# Nanobody design against a transporter from Alphaproteobacteria

Target transporter: MGSNRWSVAVQPGFLFNITPKWSVDLGGDVTIYGHNRHGLGGVEVEKDASYTALGWVNYNASDKTMFSAGATASWGGAETVGSIKGADVESTTVRAAWSQMLNPTTQFLMEVGHDVDAQNTFKRDTTLTLRLAKFF

Starting nanobody: QVQLQESGGGLVQPGGSLRLSCAASGSDSSFNTMGWYRQVPGKERELVATIFSGGTTHFADSARGRFTISRGNAKNTVYLQMNNLKPEDTAVYYCWSLFRGPLGFSTWGQGTQVTVSS

Here is the predicted structure of the unmutated complex.
């Protein structure tokens, strides 16, 4: 079941074009949640803010082809049901991507990501993502 | 952050010419794809022309052969030369910038009005 609450997110991003071949992308997300007054049994449910940070280093192989390596970290978002607080959600993912412009405004991206545990052990899933994005 | 400022719009008779300029400031935009969109009131914005950082260009069919796009020497300024203007070219013209990385960002300028009428 999805959340039955309003949320507001702030998603800053920054780009640093270092040279014609190299750039650095930084992005983030802070999501703030409203109280869910209609939770189980009428008990108030609260959720702590969620945070995400991500970064990419990008290599411009050509005007249309880019290769990137990066990482994403997320944390926060603990829920409190009545007076009982749940655990924070934490994850870290390393990523590599191939970006190909199909036309000036359409991007194909292939990304491989692998979840890691920065504290103790190498974790868990490897994902392959294919994305087609249209920029306006 | 990239900020875009257009100039060069105005009123012109059919068959005339205008040169639009867009200056980018803030983050180093000289390596971004840049271009122009236009919007006729009540219609969706449409792409007119783009230029990649390496100089590769693309034009909409309605602009091909009449318009040219170029970058300034420092690559943070883009120009749209519009020739043989027709009344259907009347629109607000927006400068546009795209970073094409995995966290792709696009940015719009505030627009400049181009009016082609007798």
């Amino acid at each position: 079941m999805g959340s039955n609450r309003w949320s507001v997110a702030v998603q800053p991003g920054f780009l640093f074009n270092i040279t014609p071949k190299w750039s650095v992308d930084l992005g983030g997300d802070v999501t703030i949640y409203g109280h869910n007054r209609h939770g189980l049994g009428g008990v108030e449910v609260e959720k702590d803010a969620s945070y995400t940070a991500l970064g990419w280093v990008n290599y411009n192989a050509s005007d249309k082809t880019m290769f990137s390596a990066g990482a994403t970290a997320s944390w926060g978002g603990a829920e409190t049901v009545g007076s009982i607080k749940g655990a924070d959600v934490e994850s870290t993912t390393v990523r590599a991507a191939w970006s190909q412009m199909l036309n000036p405004t359409t991007q194909f991206l292939m990304e491989v990501g692998h979840d890691v545990d920065a504290q103790n052990t190498f974790k868990r899933d490897t994902t392959l993502t294919l994305r087609l994005a249209k920029f306006f | 952050q990239v900020q875009l400022q257009e100039s060069g719009g105005g009123l012109v008779q059919p068959g005339g010419s205008l040169r639009l300029s867009c200056a980018a400031s803030g983050s180093d935009s000289s390596f971004n794809t840049m271009g122009w969109y236009r919007q006729v009131p009540g219609k969706e914005r449409e792409l007119v022309a783009t230029i990649f950082s390496g100089g590769t260009t693309h034009f909409a069919d309605s602009a091909r052969g009449r318009f040219t796009i170029s970058r300034g020497n420092a690559k943070n300024t883009v120009y749209l030369q519009m020739n043989n203007l027709k009344p259907e070219d009347t629109a607000v013209y927006y400068c546009w910038s795209l970073f094409r990385g995995p966290l792709g960002f696009s940015t719009w300028g505030q627009g400049t009005q181009v009016t082609v009428s007798s």

All structures and binding outcomes described here are computational predictions, and none has been measured.

## 1. S106R

Binder S106, in CDR3, hydrogen-bonds to the backbone of target F136. With arginine here, computed binding goes down relative to the starting design, which remains the baseline. No reliable pose emerges, so a poor fit for the long side chain is only a guess.

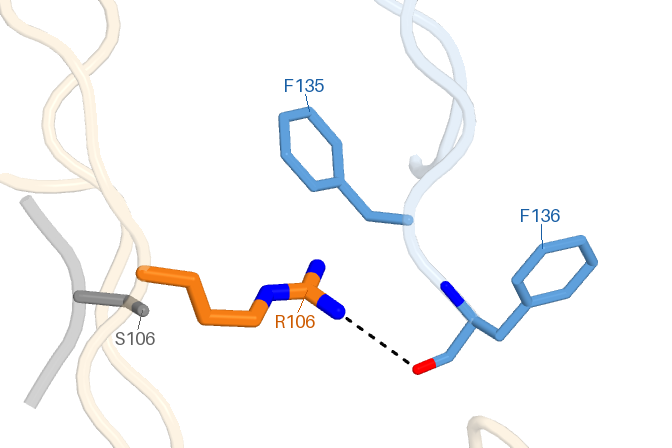
S106R beside target F135 and F136, with the old side chain gray, the new one orange and target residues blue. Dashes in these pictures mark polar contacts in a single prediction; some don't hold up in repeat predictions, and the text doesn't count them.

## 2. G54D/G101R

Both binder glycines make backbone hydrogen bonds, G54 in CDR2 to target D63 and G101 in CDR3 to target Q107. Predicted binding is greatly reduced, and the pair is dropped. The nanobody cannot be placed with confidence. Added side chains may crowd the interface or restrict a loop, but the two effects cannot be separated.

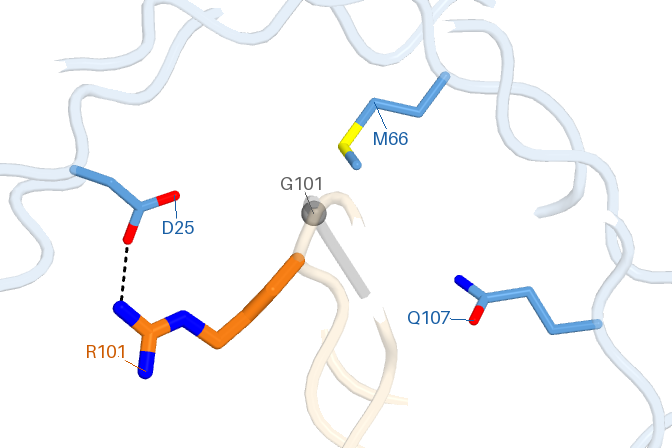
G101R with target D25, M66 and Q107.

## 3. F52D/S106D

In CDR2, F52 rests against target D63, K64, M101 and P104, while binder S106 bonds to the target F136 backbone. The variant is predicted to destabilize the complex. D52 forms a salt bridge with K64 but sits near the like-charged D63, and D106 only grazes target F135. Lost aromatic packing and charge repulsion may outweigh the new bridge.

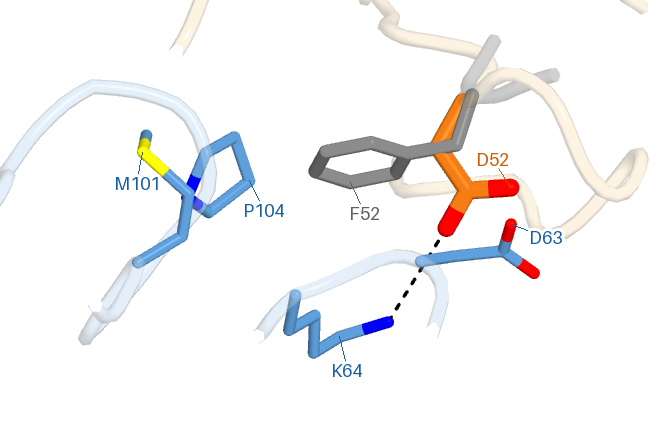
F52D among target D63, K64, M101 and P104.

## 4. S53N/F105S

S53 in CDR2 only brushes target D63, and F105 in CDR3 has no consistent partner. Predicted binding is essentially unchanged, so the baseline stays. N53 lightly contacts target P20 and D63, as S105 does target F135, which suggests that both positions are peripheral.

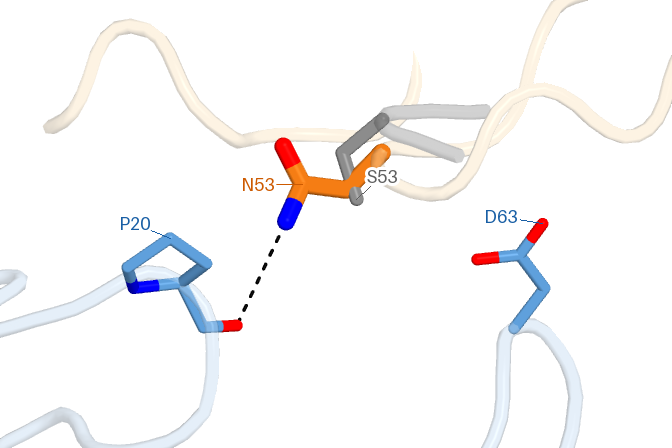
S53N near target P20 and D63.

## 5. T56F/F99V

T56 in CDR2 hydrogen-bonds to target D63, and F99 in CDR3 lies against target L15 and D25. Computed binding holds about level, and neither mutation is kept. F56 leans on target K64, while V99 retains only L15. New packing may offset what is lost.

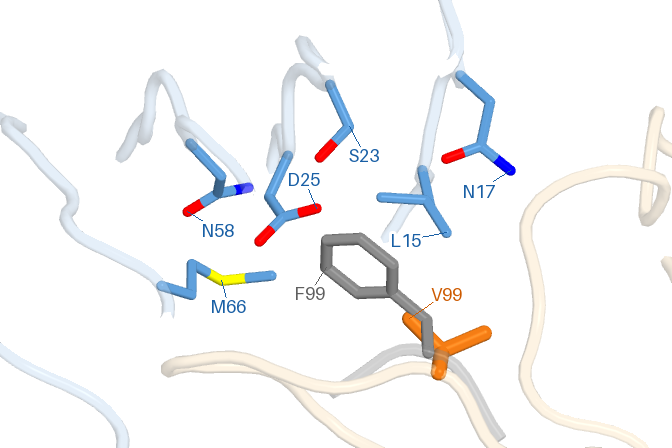
F99V with target L15, D25 and nearby residues.

## 6. H58D/G104P

H58 in CDR2 contacts target P104, and binder G104 in CDR3 just reaches target F135. The modelled interaction is about as strong as before, leaving the baseline in place. D58 keeps its contact, and the new proline settles against target R131 and F135. Binder W96 and S106 lose their hydrogen bonds to target F136, so gains and losses may cancel.

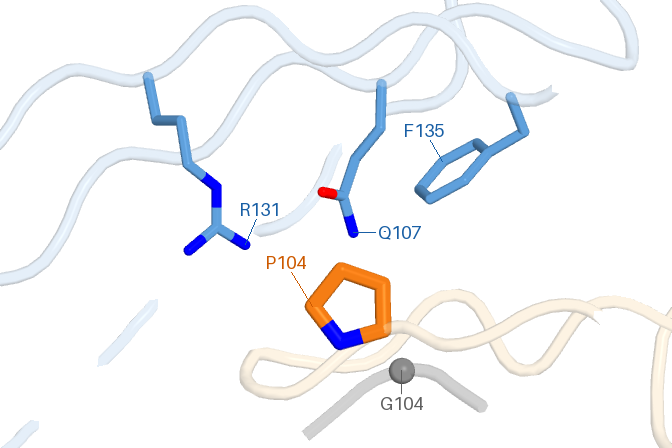
G104P beside target Q107, R131 and F135.

## 7. T50A/R100N

T50 in CDR2 touches target P104. R100 in CDR3 hydrogen-bonds to target N60, S62, D63 and Q107 and lies along M66 and M101. Predicted binding hardly moves, and the pair is not carried forward. A50 still touches P104, while N100 bonds to target Q107 and the backbones of K64 and S99. One polar network apparently substitutes for another.

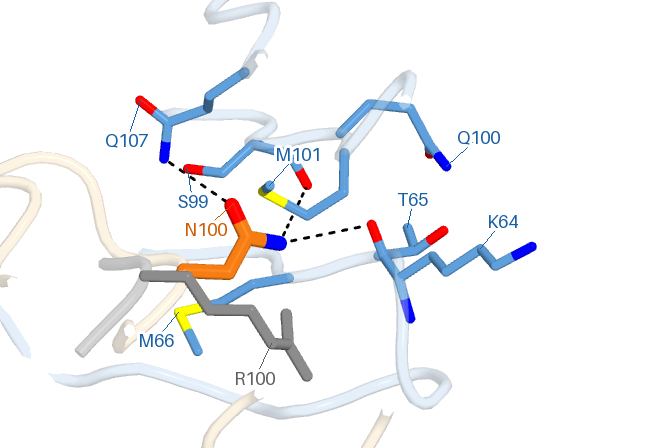
R100N with target residues including K64, S99, M101 and Q107.

## 8. L98V

Binder L98, in CDR3, sits against target F135. Shortening it to valine makes the modelled interaction weaker. V98 still meets F135, so the contacts do not explain the decline. Leucine's longer reach may simply fill the space better.

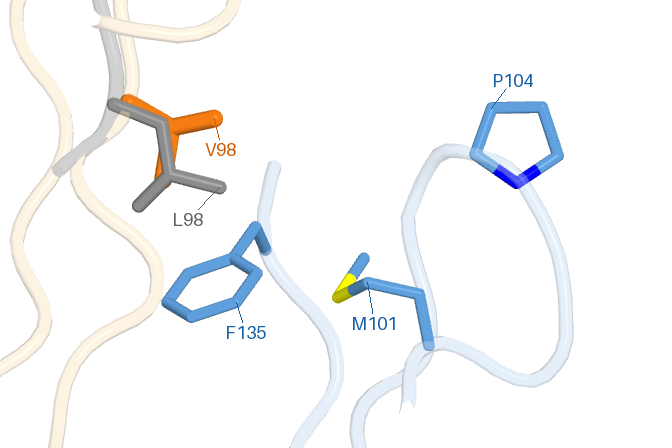
L98V near target M101, P104 and F135.

## 9. L98S/F105I

This variant changes two CDR3 residues: L98, which contacts target F135, and F105, which makes no lasting contact. Computed binding goes down sharply. There is no trustworthy pose to inspect, but the valine result makes the loss of leucine a plausible contributor.

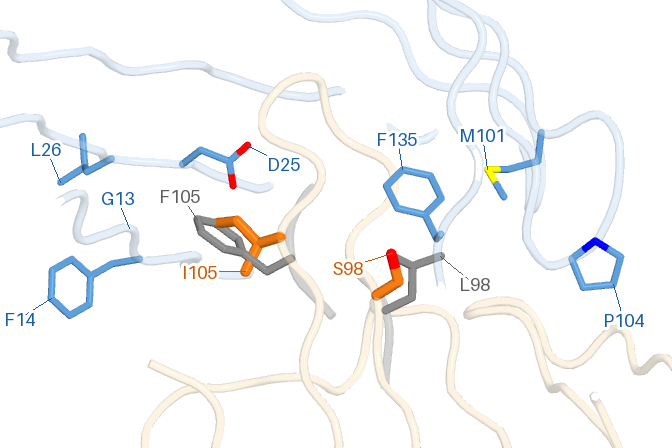
L98S/F105I with target residues including D25, M101, P104 and F135.

## 10. T33N/G104P

T33 in CDR1 has no stable target contact, and binder G104 skims target F135. Predicted binding is improved, and this variant becomes the baseline. The proline nestles against target Q107, R131 and F135, while N33 lightly touches target M101.

Proline may add packing and stiffen CDR3. However, it gives no net gain alongside H58D in variant 6, so the accompanying mutation seems to matter, and proline cannot take sole credit.

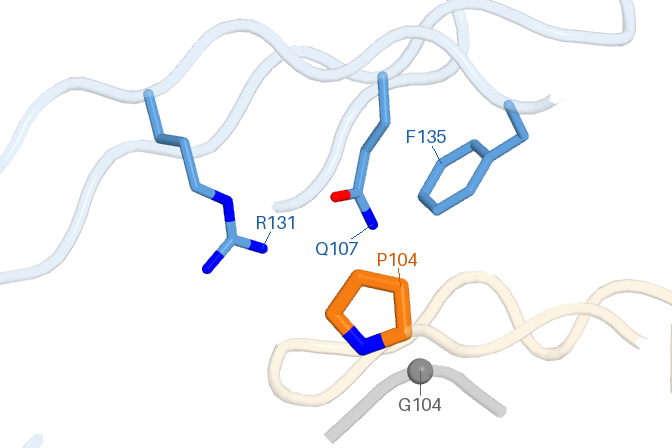
G104P with target Q107, R131 and F135.

## 11. L103R

L103 in CDR3 lies against target D25, L54 and W56, all in strands. Arginine is predicted to stabilize the complex and joins the baseline. R103 keeps the L54 and W56 contacts, forms a salt bridge with D25 and hydrogen-bonds to the target L26 backbone. Its aliphatic stem probably does leucine's job, while its charged tip suits an acidic neighbor that leucine cannot pair with.

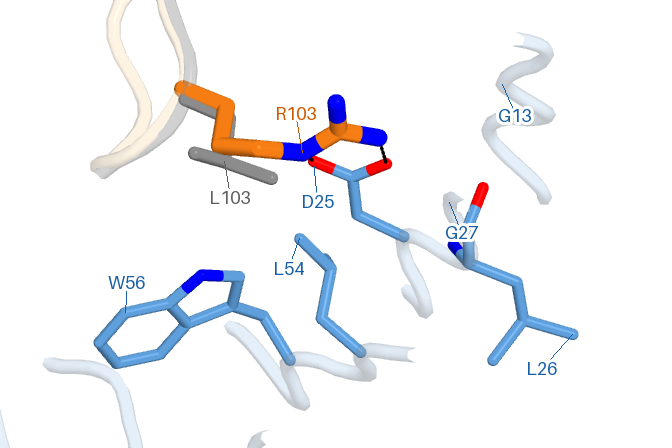
L103R with target residues including D25, L26, L54 and W56.

## 12. T56D/F99R

In the current baseline, binder T56 touches and hydrogen-bonds to target D63, and binder F99 contacts target L15. Computed binding goes up, and both mutations are carried forward. D56 forms a salt bridge with target K64, and R99 forms one with target D25 while still lying against L15. Matching charges likely outweighs the loss of backbone hydrogen bonds elsewhere, though each mutation's share is unknown.

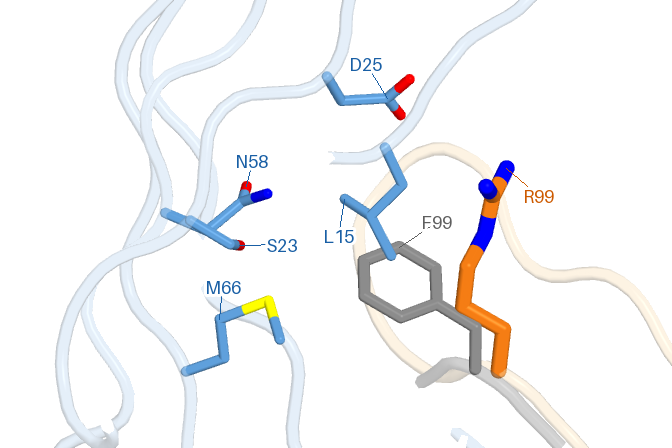
F99R beside target L15, D25 and their neighbors.

## 13. N33R/R99K

Binder N33 now hydrogen-bonds to the backbone of target P104, and binder R99 engages target L15 and D25. The variant is far inferior by the score and is set aside. K99 preserves both interactions, but R33 merely presses against P104, and binder T50 and F52 lose their packing on that residue. The bulky arginine may displace CDR2, although a cost from lysine cannot be excluded.

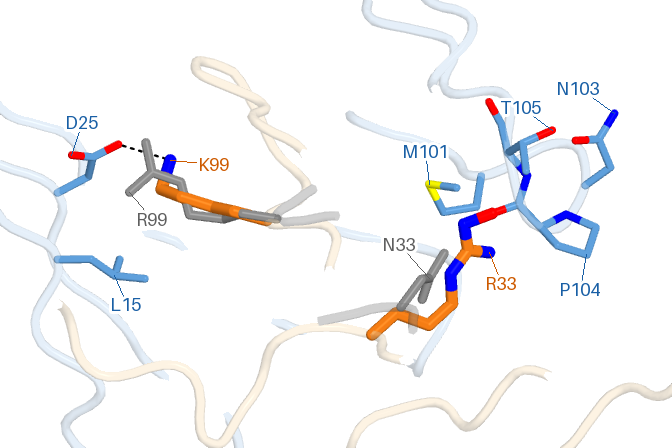
N33R/R99K with target residues including L15, D25, M101 and P104.

## 14. P102M/S106D

In CDR3, P102 rests on target W56 and S68, and S106 now lies against target F135. The modelled interaction gets much weaker. M102 actually reaches further, adding target M66, A97 and L109, but D106 makes only glancing contact. Binder R103 loses packing on target D25 and L54, and binder W96 loses its bond to target F136. Removing proline may reshape the loop, or aspartate may sit poorly by the target's aromatic end.

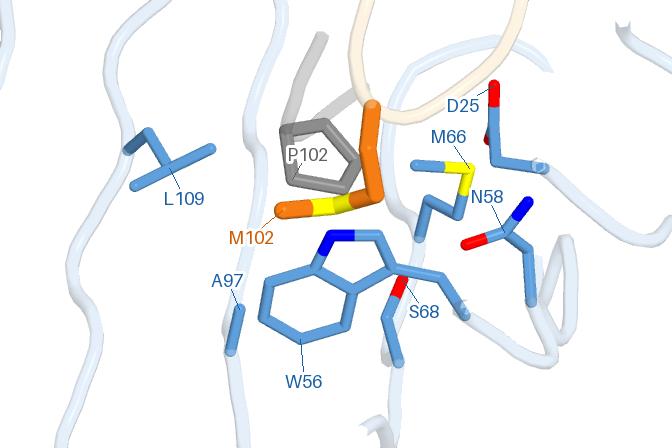
P102M with target residues including W56, M66, S68, A97 and L109.

## 15. D28E/G54E

D28 in CDR1 hydrogen-bonds to target N17, and the backbone of binder G54 bonds to target D63. Predicted binding is about the same, so the baseline stands. E28 shifts to target L15. E54 keeps the backbone bond and adds packing against D63, which may balance the repulsion between their charges.

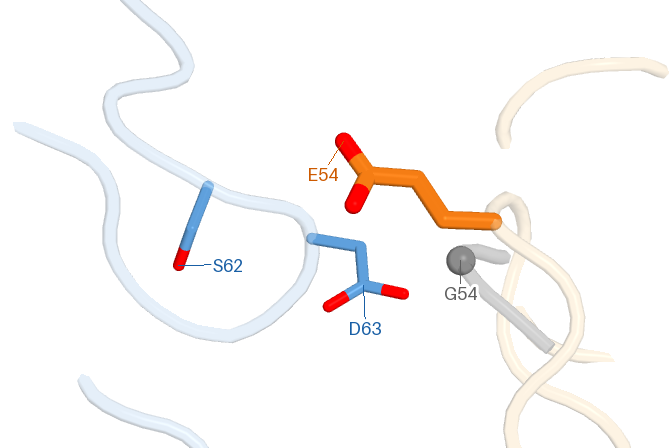
G54E beside target S62 and D63.

## 16. F52L/G101S

Binder F52 covers target K64, M101, N103 and P104, and binder G101 bonds through its backbone to target Q107. The pair is predicted to destabilize the complex severely. L52 reaches only target D63 and K64. S101 keeps the Q107 bond and adds one to target D25, but binder W96, L98 and R100 each lose an interaction. The missing ring, a disturbed CDR3 or both could be responsible.

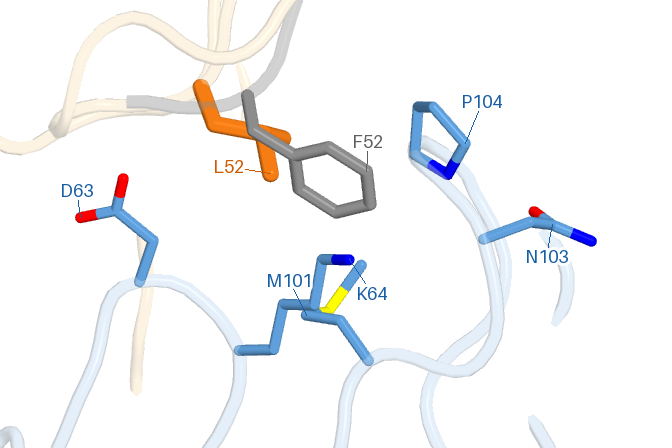
F52L among target D63, K64, M101, N103 and P104.

## The final design and what the target favors

The best design is variant 12, which carries T33N/T56D/F99R/L103R/G104P. Its predicted binding is greatly improved over the start, and its interface is modelled with confidence.

Final nanobody: QVQLQESGGGLVQPGGSLRLSCAASGSDSSFNNMGWYRQVPGKERELVATIFSGGDTHFADSARGRFTISRGNAKNTVYLQMNNLKPEDTAVYYCWSLRRGPRPFSTWGQGTQVTVSS

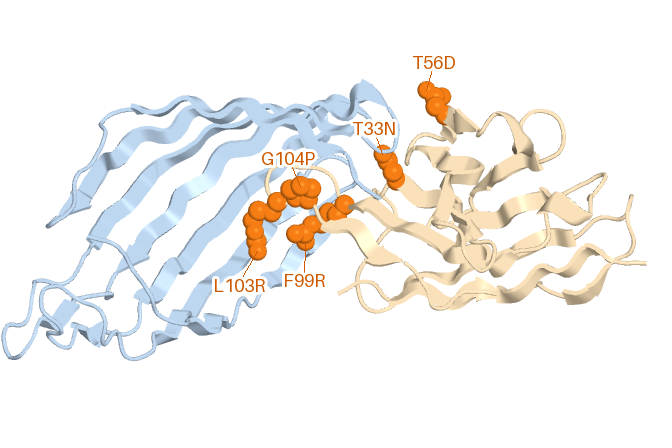
The whole final complex, with the target pale blue, the binder pale orange and side chains that differ from the start as orange spheres.

The predictions favor an interface carried by CDR3 and supported by CDR2, with charges matched locally. Binder R103 gives the clearest evidence, pairing with target D25 while covering L54 and W56. Binder R99 and D56, favored as a pair, complement target D25 and K64, respectively. Binder N33 and P104 are likewise favored together.

Around these, the models prefer to retain nonpolar packing: binder L98 and W96 at target F135, binder F52 across target M101 and P104, and binder P102 at target W56, with glycine preceding it at 101. Of these, only L98 is tested alone. Binder positions 28, 50, 53, 58 and 100 appear more forgiving.

The predictions argue against shortening binder L98 or placing a charge at 106. Less certainly, because the mutations come in pairs, they also disfavor arginine at 33 and replacing F52, G101 or P102. Extra contacts at one position are not enough when neighboring residues lose theirs.